The target is the Obg domain of the GTPase Obg from Bifidobacterium longum: SDFVDRVTVHVKGGDGGNGSAGIRREKYKPLAGPNGGNGGDGGSVVFVADRNATSLLDYRFMPHRVAGSGTMGLGDNKDGSKGEDLILPVPCGTVVFEARGEQGKAKHPGAQLADLRHEGDRCVVAQGGAGGLGNIALANKTRRAPGFALLGELGEERDVILELKSI

The starting design is a minibinder of 77 residues: SEADKLKKRLDEAEGDFDKQLAIIEELLYVVKGGDEKEQDEAMKLLGEIYLKHKRNPKMAQALNKLIRSVVEFFAKQ

This is the structural model for those sequences.
């Protein structure tokens, strides 16, 4: 018989961290420049074919997978830390599809995103959000200390379907 | 100035997210293609718009993306 596991996985890349709007204030220097660093990028969710993975059962029991978020930028031109990618093993031969259907109802495969046949094949399924720009980065274009920094961008959030078929 | 005309139109579109976003996209063309004075005025207006809307998640996210495109444009010059 065909050993087929099909599971829906809810994936989210990590959010980017906010940029910092710090202003250096020095005694007797009224035009002190900006000192805020960028937020760190969020991590991405990546499926990787792994010869040691034998089933999709973990995803049935724990279907929500979220990569690490980046941290906020700091003063003194210090950037926030990047969020960690979430590397998720699947059996070789796993096919990744978009999930189609309404939230809260059974979903079915849409477009094929990847066919992870060989050890090491990989598919990014949710991108991490970009870290926000600190006021130093913004000032490089305007030659002025801006009063703001940019927020980090949200990580991509979607559902995908993993399907493992007997070869 | 083009920035002043766009600011007036933006004020007239208060409460209409899609119209405001379209006007802000026009502002980006001024930022990218204007002379130095026009670019300075457009960047100042863009900053004022961002600060006005930073607590509105939908608008702030849209503005964040647009401002990044401006920064990337100038980084390639």
């Amino acid at each position: 018989s065909d050993f087929v596991d099909r599971v829906t996985v809810h994936v989210k890349g990590g959010d980017g961290g906010n940029g910092s709007a710090g202003i250096r204030r020095e005694k007797y220097k009224p035009l002190a420049g900006p000192n805020g660093g960028n937020g760190g990028d969020g991590g991405s969710v990546v499926f990787v074919a792994d010869r040691n993975a034998t089933s999709l059962l973990d995803y049935r029991f724990m279907p929500h997978r979220v990569a690490g978020s980046g941290t906020m930028g700091l003063g003194d031109n210090k950037d926030g830390s990047k969020g960690e990618d979430l590397i998720l093993p699947v059996p070789c031969g796993t096919v990744v599809f978009e999930a189609r259907g309404e939230q809260g109802k059974a979903k079915h495969p849409g477009a094929q995103l990847a066919d992870l046949r060989h050890e090491g094949d990989r598919c990014v399924v949710a991108q991490g959000g970009a870290g926000g720009l600190g006021n130093i980065a913004l000032a490089n274009k305007t030659r002025r200390a801006p009063g703001f920094a940019l927020l980090g961008e949200l990580g991509e959030e979607r559902d995908v379907i993993l399907e493992l078929k007997s070869i | 100035s083009e920035a002043d005309k766009l600011k007036k139109r933006l004020d007239e579109a208060e409460g209409d997210f899609d119209k405001q976003l379209a006007i802000i996209e026009e502002l980006l063309y001024v930022v990218k293609g204007g002379d130095e004075k026009e670019q300075d005025e457009a960047m100042k207006l863009l900053g004022e718009i961002y600060l006005k809307h930073k607590r509105n998640p939908k608008m702030a996210q849209a503005l964040n993306k647009l401002i990044r495109s401006v920064v990337e444009f100038f980084a390639k010059q």

The site lies between target residues 130 and 153 and is mostly loop, with a little helix at A137 and L138. It offers hydrophobic side chains (L133, F148, L150), charges (K141, R144, E153) and exposed backbone. The binder faces it with helices 3 and 4. Below, residues numbered up to 77 are the binder's, and higher numbers are the target's.

Every structure and every effect described here comes from computational prediction, not measurement. Each variant is built on and compared with the best design so far, called the incumbent.

## Variant 1: N64→L

N64, on helix 4, hydrogen bonds to the target backbone at L151. With leucine there, the design is predicted to bind worse, and the start remains the incumbent. No reliable pose emerges, but leucine's side chain cannot form that bond, which may explain the loss.

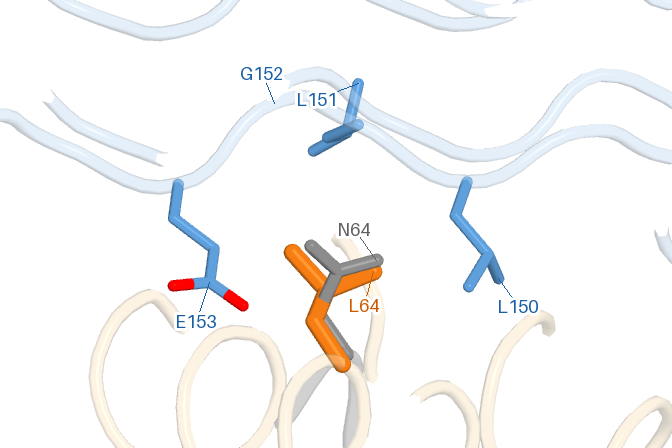
N64→L near target L150 to E153, with the old side chain gray, the new one orange and target residues blue. Here and below, any dashes link polar atoms that lie close in one sampled model; a bond that most other predictions lack is treated as absent in the text.

## Variant 2: Y50→K

On helix 3, Y50 lies against target F148 and L150 and hydrogen bonds to the backbone of A149 and L151. The lysine variant is predicted to bind worse and is dropped. Its placement is uncertain; presumably a flexible, charged chain cannot replace a ring that both packs and positions a hydroxyl.

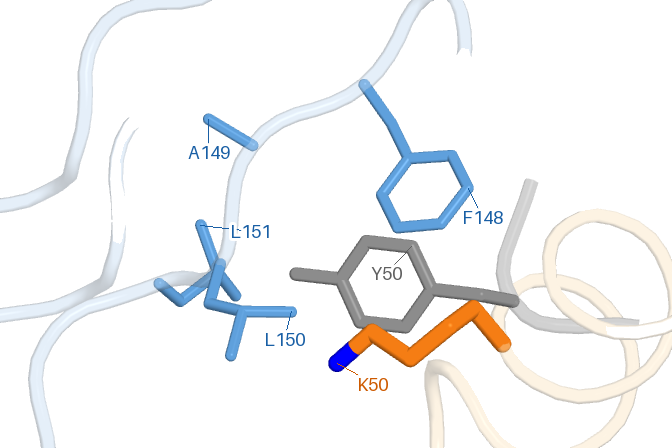
Y50→K beside target F148, A149, L150 and L151.

## Variant 3: Q61→I and V71→Q

Both positions are on helix 4, where Q61 grazes target L154 and V71 rests on L133. The pair is predicted to bind slightly better and becomes the incumbent.

I61 has no lasting contact, while Q71 bonds to the A137 backbone and packs against L138. The pose shifts, adding hydrogen bonds from K32 to the L138 backbone and from Q39 to N140, and setting M43 against P146. The new polar contacts may help, though neither replacement is tested alone.

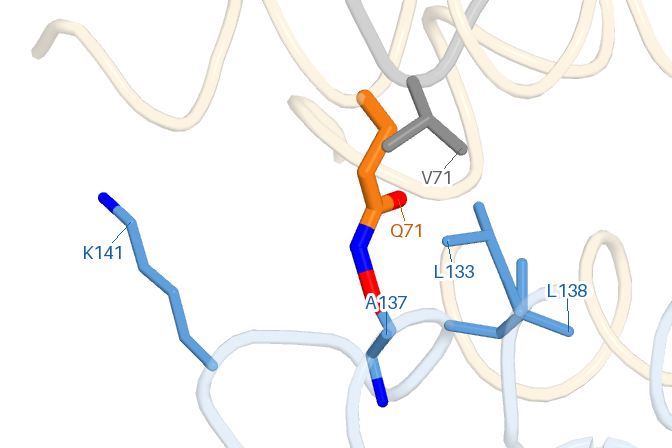
V71→Q among target L133, A137, L138 and K141.

## Variant 4: K44→D and Q71→V

K44, on helix 3, has no stable partner, while Q71 holds target A137 and L138. Predicted binding is about the same, so the incumbent stays. D44 forms a salt bridge with R144, V71 returns to L133, and the K32 and Q39 hydrogen bonds disappear. Gains and losses may cancel.

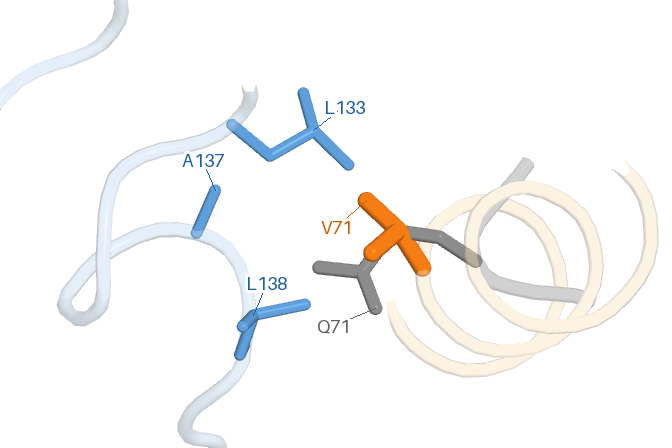
Q71→V with target L133, A137 and L138.

## Variant 5: V31→F and D40→W

V31, on helix 2, brushes target N140, and D40, on helix 3, forms a salt bridge with R144. The result is predicted to bind about as well, and neither replacement is kept. F31 finds no steady partner, but W40 lies against N140 and R144, so added packing may offset the lost charge pair.

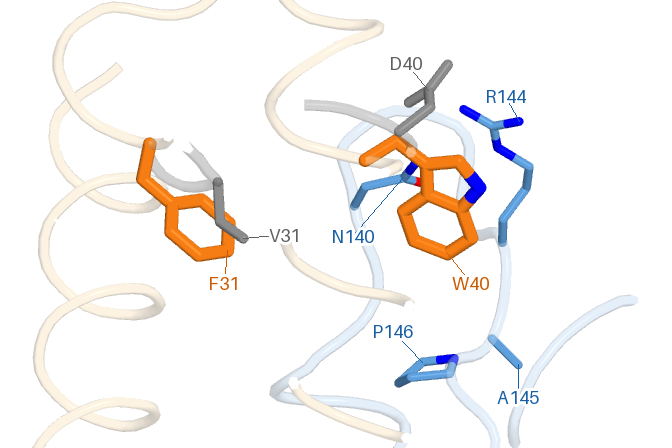
D40→W and V31→F near target N140 and R144, with the old binder laid onto the new pose.

## Variant 6: E36→F and L46→F

On helix 3, E36 pairs with the charge of target R144, and L46 touches F148. This variant is predicted to bind worse, though with some doubt, and is set aside. F36 moves against K141, F46 still meets F148, and nearby hydrogen bonds rearrange. Giving up the salt bridge may cost more than the rings return.

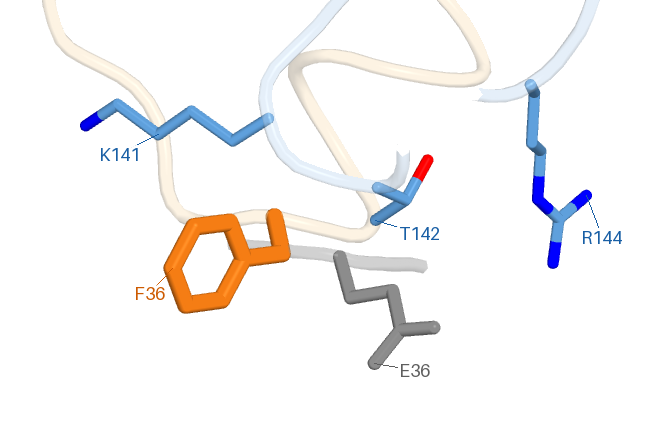
E36→F beside target K141, T142 and R144.

## Variant 7: G47→K

G47, on helix 3, makes only glancing contact with target F148. Lysine here is predicted to bind far worse, so glycine stays. No dependable pose is found. The helix probably passes too close to the target to leave room for a long, charged side chain.

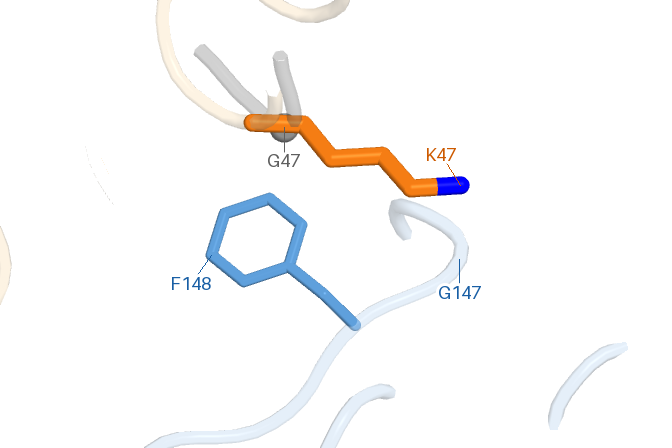
G47→K opposite target G147 and F148.

## Variant 8: L51→E and N64→L

L51, on helix 3, touches target F148 in the starting design but has no steady contact in the incumbent. N64 meets L150 and bonds to the L151 backbone. The variant is predicted to bind worse and is discarded. It cannot be placed reliably, and since N64→L is unfavorable alone, little can be inferred about glutamate at 51.

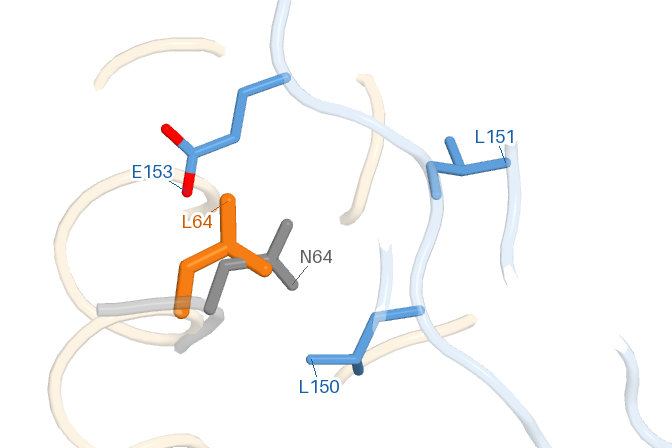
N64→L with target L150, L151 and E153.

## Variant 9: L51→N

Here L51, still without a steady partner, is replaced on its own. The design is predicted to bind far better and takes over as incumbent. N51 hydrogen bonds to the backbone of target G147, while the K32 and Q39 bonds are lost. A short amide likely suits this spot because it can satisfy exposed loop backbone, which leucine cannot.

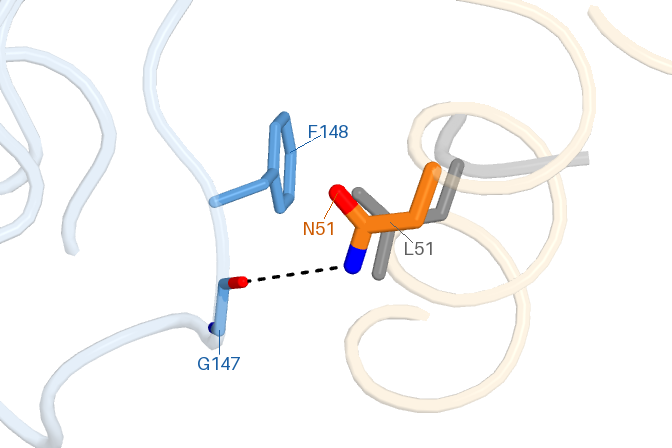
L51→N beside target G147 and F148.

## Variant 10: Y50→W and K54→F

Y50 sits against target F148 and L150 and bonds to the L151 backbone. K54, a turn along helix 3, only skims L151. With both replaced, the design is predicted to bind far worse and is dropped. No trustworthy pose results. Tryptophan is bulkier and lacks tyrosine's hydroxyl, a plausible cause, although F54 may contribute.

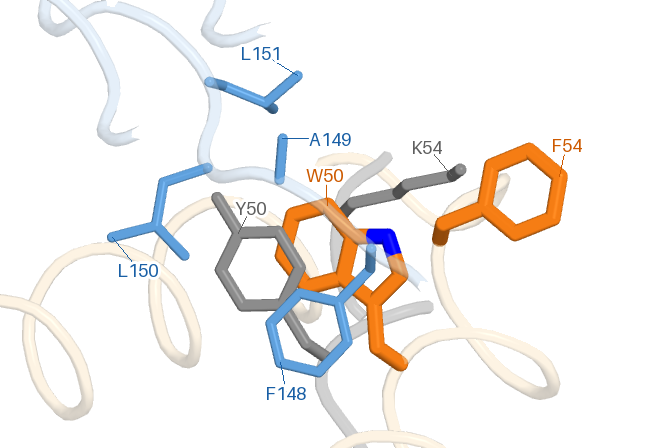
Y50→W and K54→F along target F148 to L151.

## Variant 11: Q39→L

Q39, on helix 3, lightly touches target N140 and K141. Predicted binding hardly changes, and glutamine stays. L39 packs against N140 and E36 gains a salt bridge to R144, but N64 loses its hold on L150 and L151. Contacts seem to be traded between the two ends of the site.

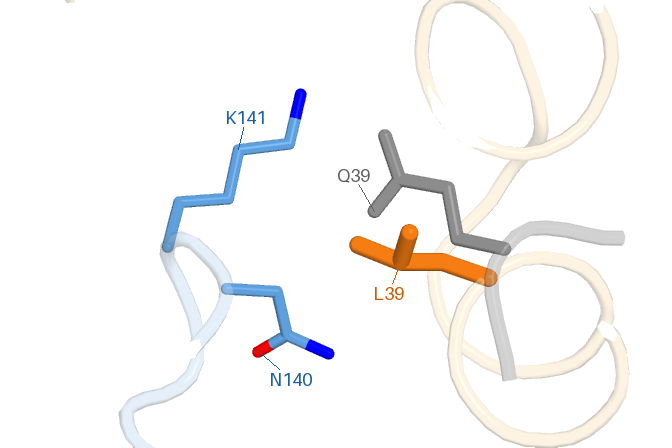
Q39→L next to target N140 and K141.

## Variant 12: K44→D and G47→A

K44 has no regular contact, and G47 just reaches target F148. Together the replacements give a design predicted to bind better, and both are carried forward.

D44 forms a salt bridge with R144, and the methyl group of A47 fits against G147 and F148. An acid complements the arginine, while alanine can fill a small gap and favors a helix. Either could account for the gain.

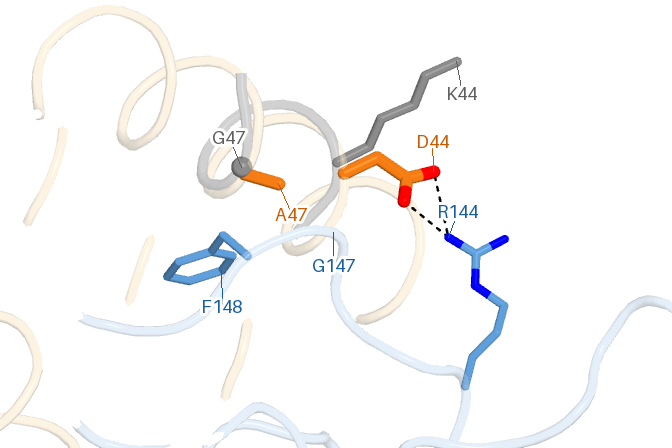
G47→A and K44→D facing target R144, G147 and F148.

## Variant 13: N51→T

N51 supplies the hydrogen bond to the target's G147 backbone. The threonine variant is predicted to bind far worse, so asparagine remains. There is no reliable pose to inspect. Threonine is also polar, but it is shorter and branched, which suggests that reach and geometry matter here.

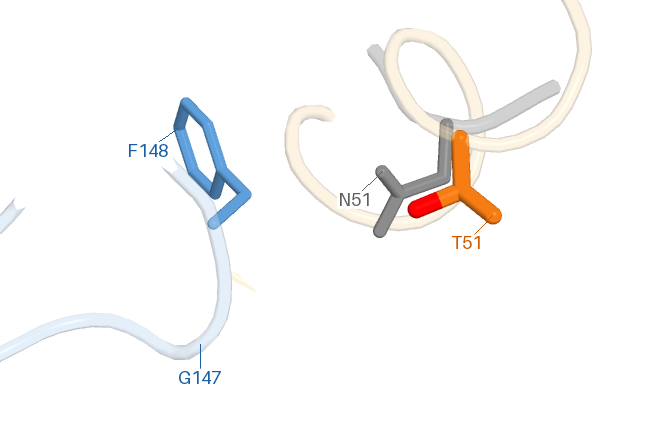
N51→T near target G147 and F148.

## Variant 14: N64→L

In the present incumbent, N64 still touches target L150 and bonds to the L151 backbone. Leucine is now predicted to bind far worse and is again rejected. The binder has no well-defined placement, so the gains on helix 3 apparently do not make this polar contact dispensable.

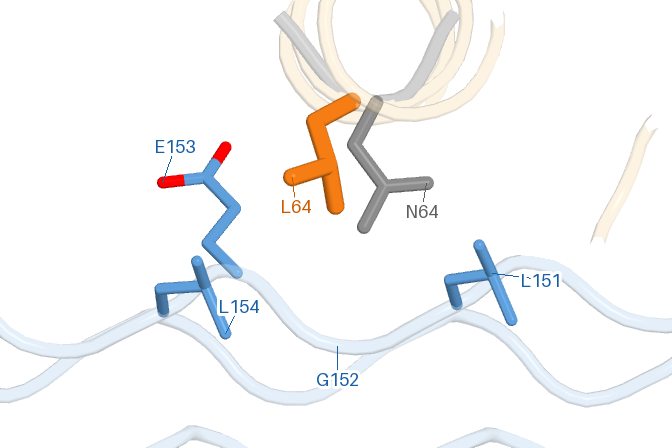
N64→L near target L151 to L154, with the old binder laid onto the new pose.

## Variant 15: A22→K and A47→G

A22, on helix 2, has no steady target contact, whereas A47 nestles against G147 and F148. Predicted binding is essentially level, and the incumbent stands. K22 finds no partner, G47 only grazes F148, and N51 loses its bond to G147. New contacts from the V31 backbone to N140 and from Q39 to T142 may compensate. Glycine appears tolerable at 47.

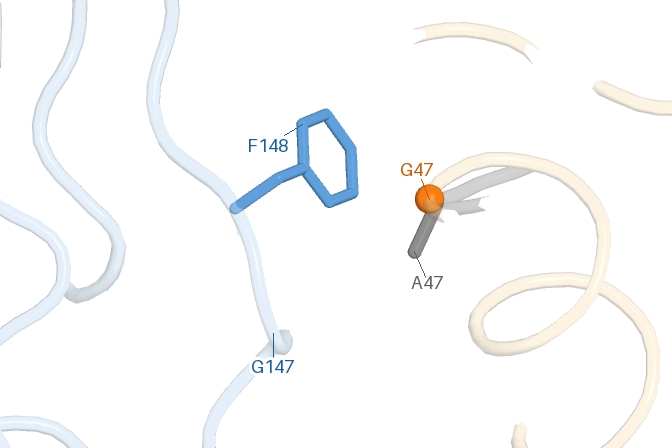
A47→G opposite target G147 and F148.

## Variant 16: V31→Y and R68→E

V31 makes slight contact with target N140. R68, on helix 4, bonds to the G131 backbone, lies along L133 and forms a salt bridge with E153. This pair is predicted to bind far worse and is not kept.

Y31 hydrogen bonds to N140. E68 still touches L133, but it loses both polar interactions and puts a negative charge beside E153. Charge reversal is the likelier cause, though it is not isolated.

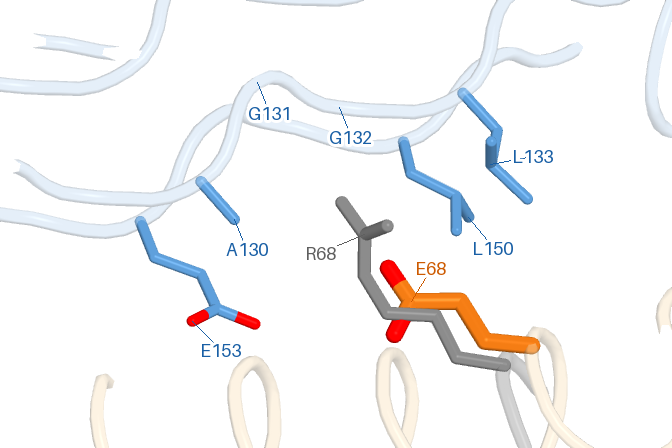
R68→E among target G131, L133, L150 and E153.

## Variant 17: D44→Q and A47→T

D44 pairs with target R144, and A47 sits against G147 and F148. Replacing them gives a design predicted to bind far worse, leaving the incumbent in place. No clear pose emerges. Glutamine gives up the charge, but earlier designs manage without that salt bridge, so crowding by the branched threonine is a reasonable suspect.

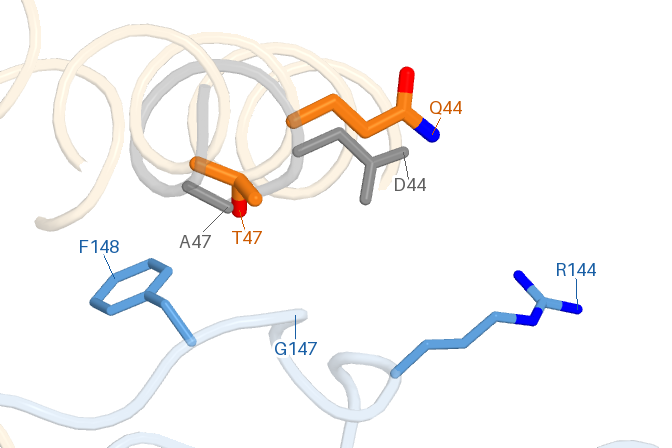
A47→T and D44→Q facing target R144, G147 and F148.

## Variant 18: N64→K and R68→Y

N64 engages target L150 and L151, while R68 engages G131, L133 and E153. The variant is predicted to bind far worse and is discarded. K64 keeps a bond to the L151 backbone and touches E153. Y68 retains the L133 packing but neither the G131 bond nor the salt bridge. Those losses may explain the drop, although helix 3 also sheds contacts and K64 could share the blame.

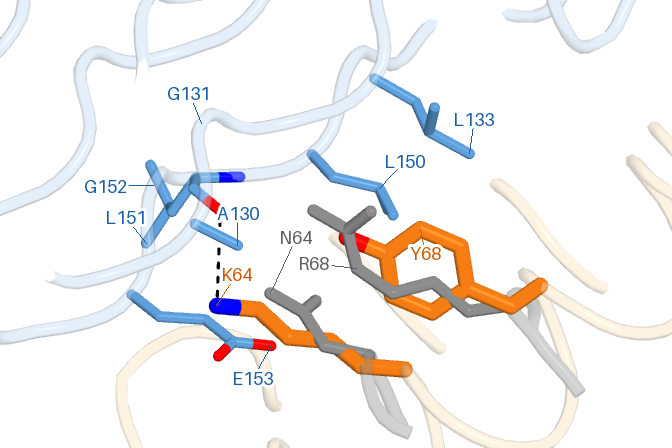
R68→Y and N64→K near target G131, L133, L151 and E153.

## The final design

The best design is variant 12, which carries K44→D, G47→A, L51→N, Q61→I and V71→Q. It is predicted to bind far better than the start, with moderate confidence in the modelled interface.

Its sequence is: SEADKLKKRLDEAEGDFDKQLAIIEELLYVVKGGDEKEQDEAMDLLAEIYNKHKRNPKMAIALNKLIRSVQEFFAKQ

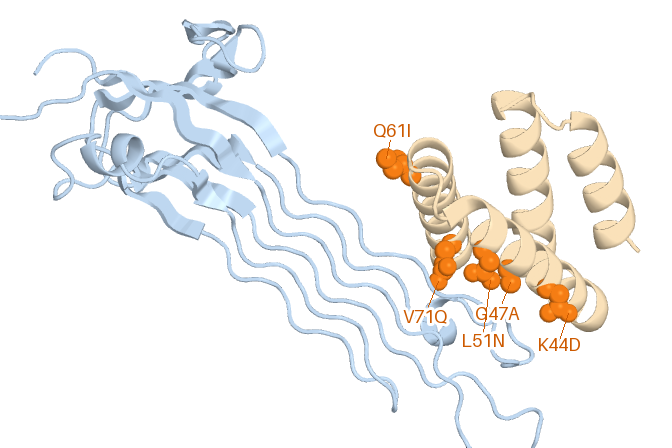
The final complex, with the target pale blue, the binder pale orange and side chains that differ from the start as orange spheres.

## What this target wants

The predictions favor a binder that combines hydrogen bonds to exposed loop backbone with packing around target F148 and L150. On helix 3, tyrosine at 50 does both jobs. Asparagine at 51 reaches the G147 backbone and gives the clearest gain from a single replacement. Position 47 is best kept small, as alanine or glycine, and M43 and L46 add hydrophobic contact. Aspartate at 44 complements R144, though its separate benefit is unproven.

On helix 4, the favored residues are asparagine at 64 for the L151 backbone and arginine at 68 for G131, L133 and E153. I67 covers L150, and glutamine at 71 adds a bond to the A137 backbone of less certain value.

The predictions disfavor lysine at 47 or 50, threonine at 51 and leucine at 64. From paired replacements, they also argue against threonine at 47, tryptophan at 50, and glutamate or tyrosine at 68. Extra hydrophobic side chains at 31, 36, 39 and 40, facing the polar stretch from N140 to R144, bring no predicted gain in the variants tried.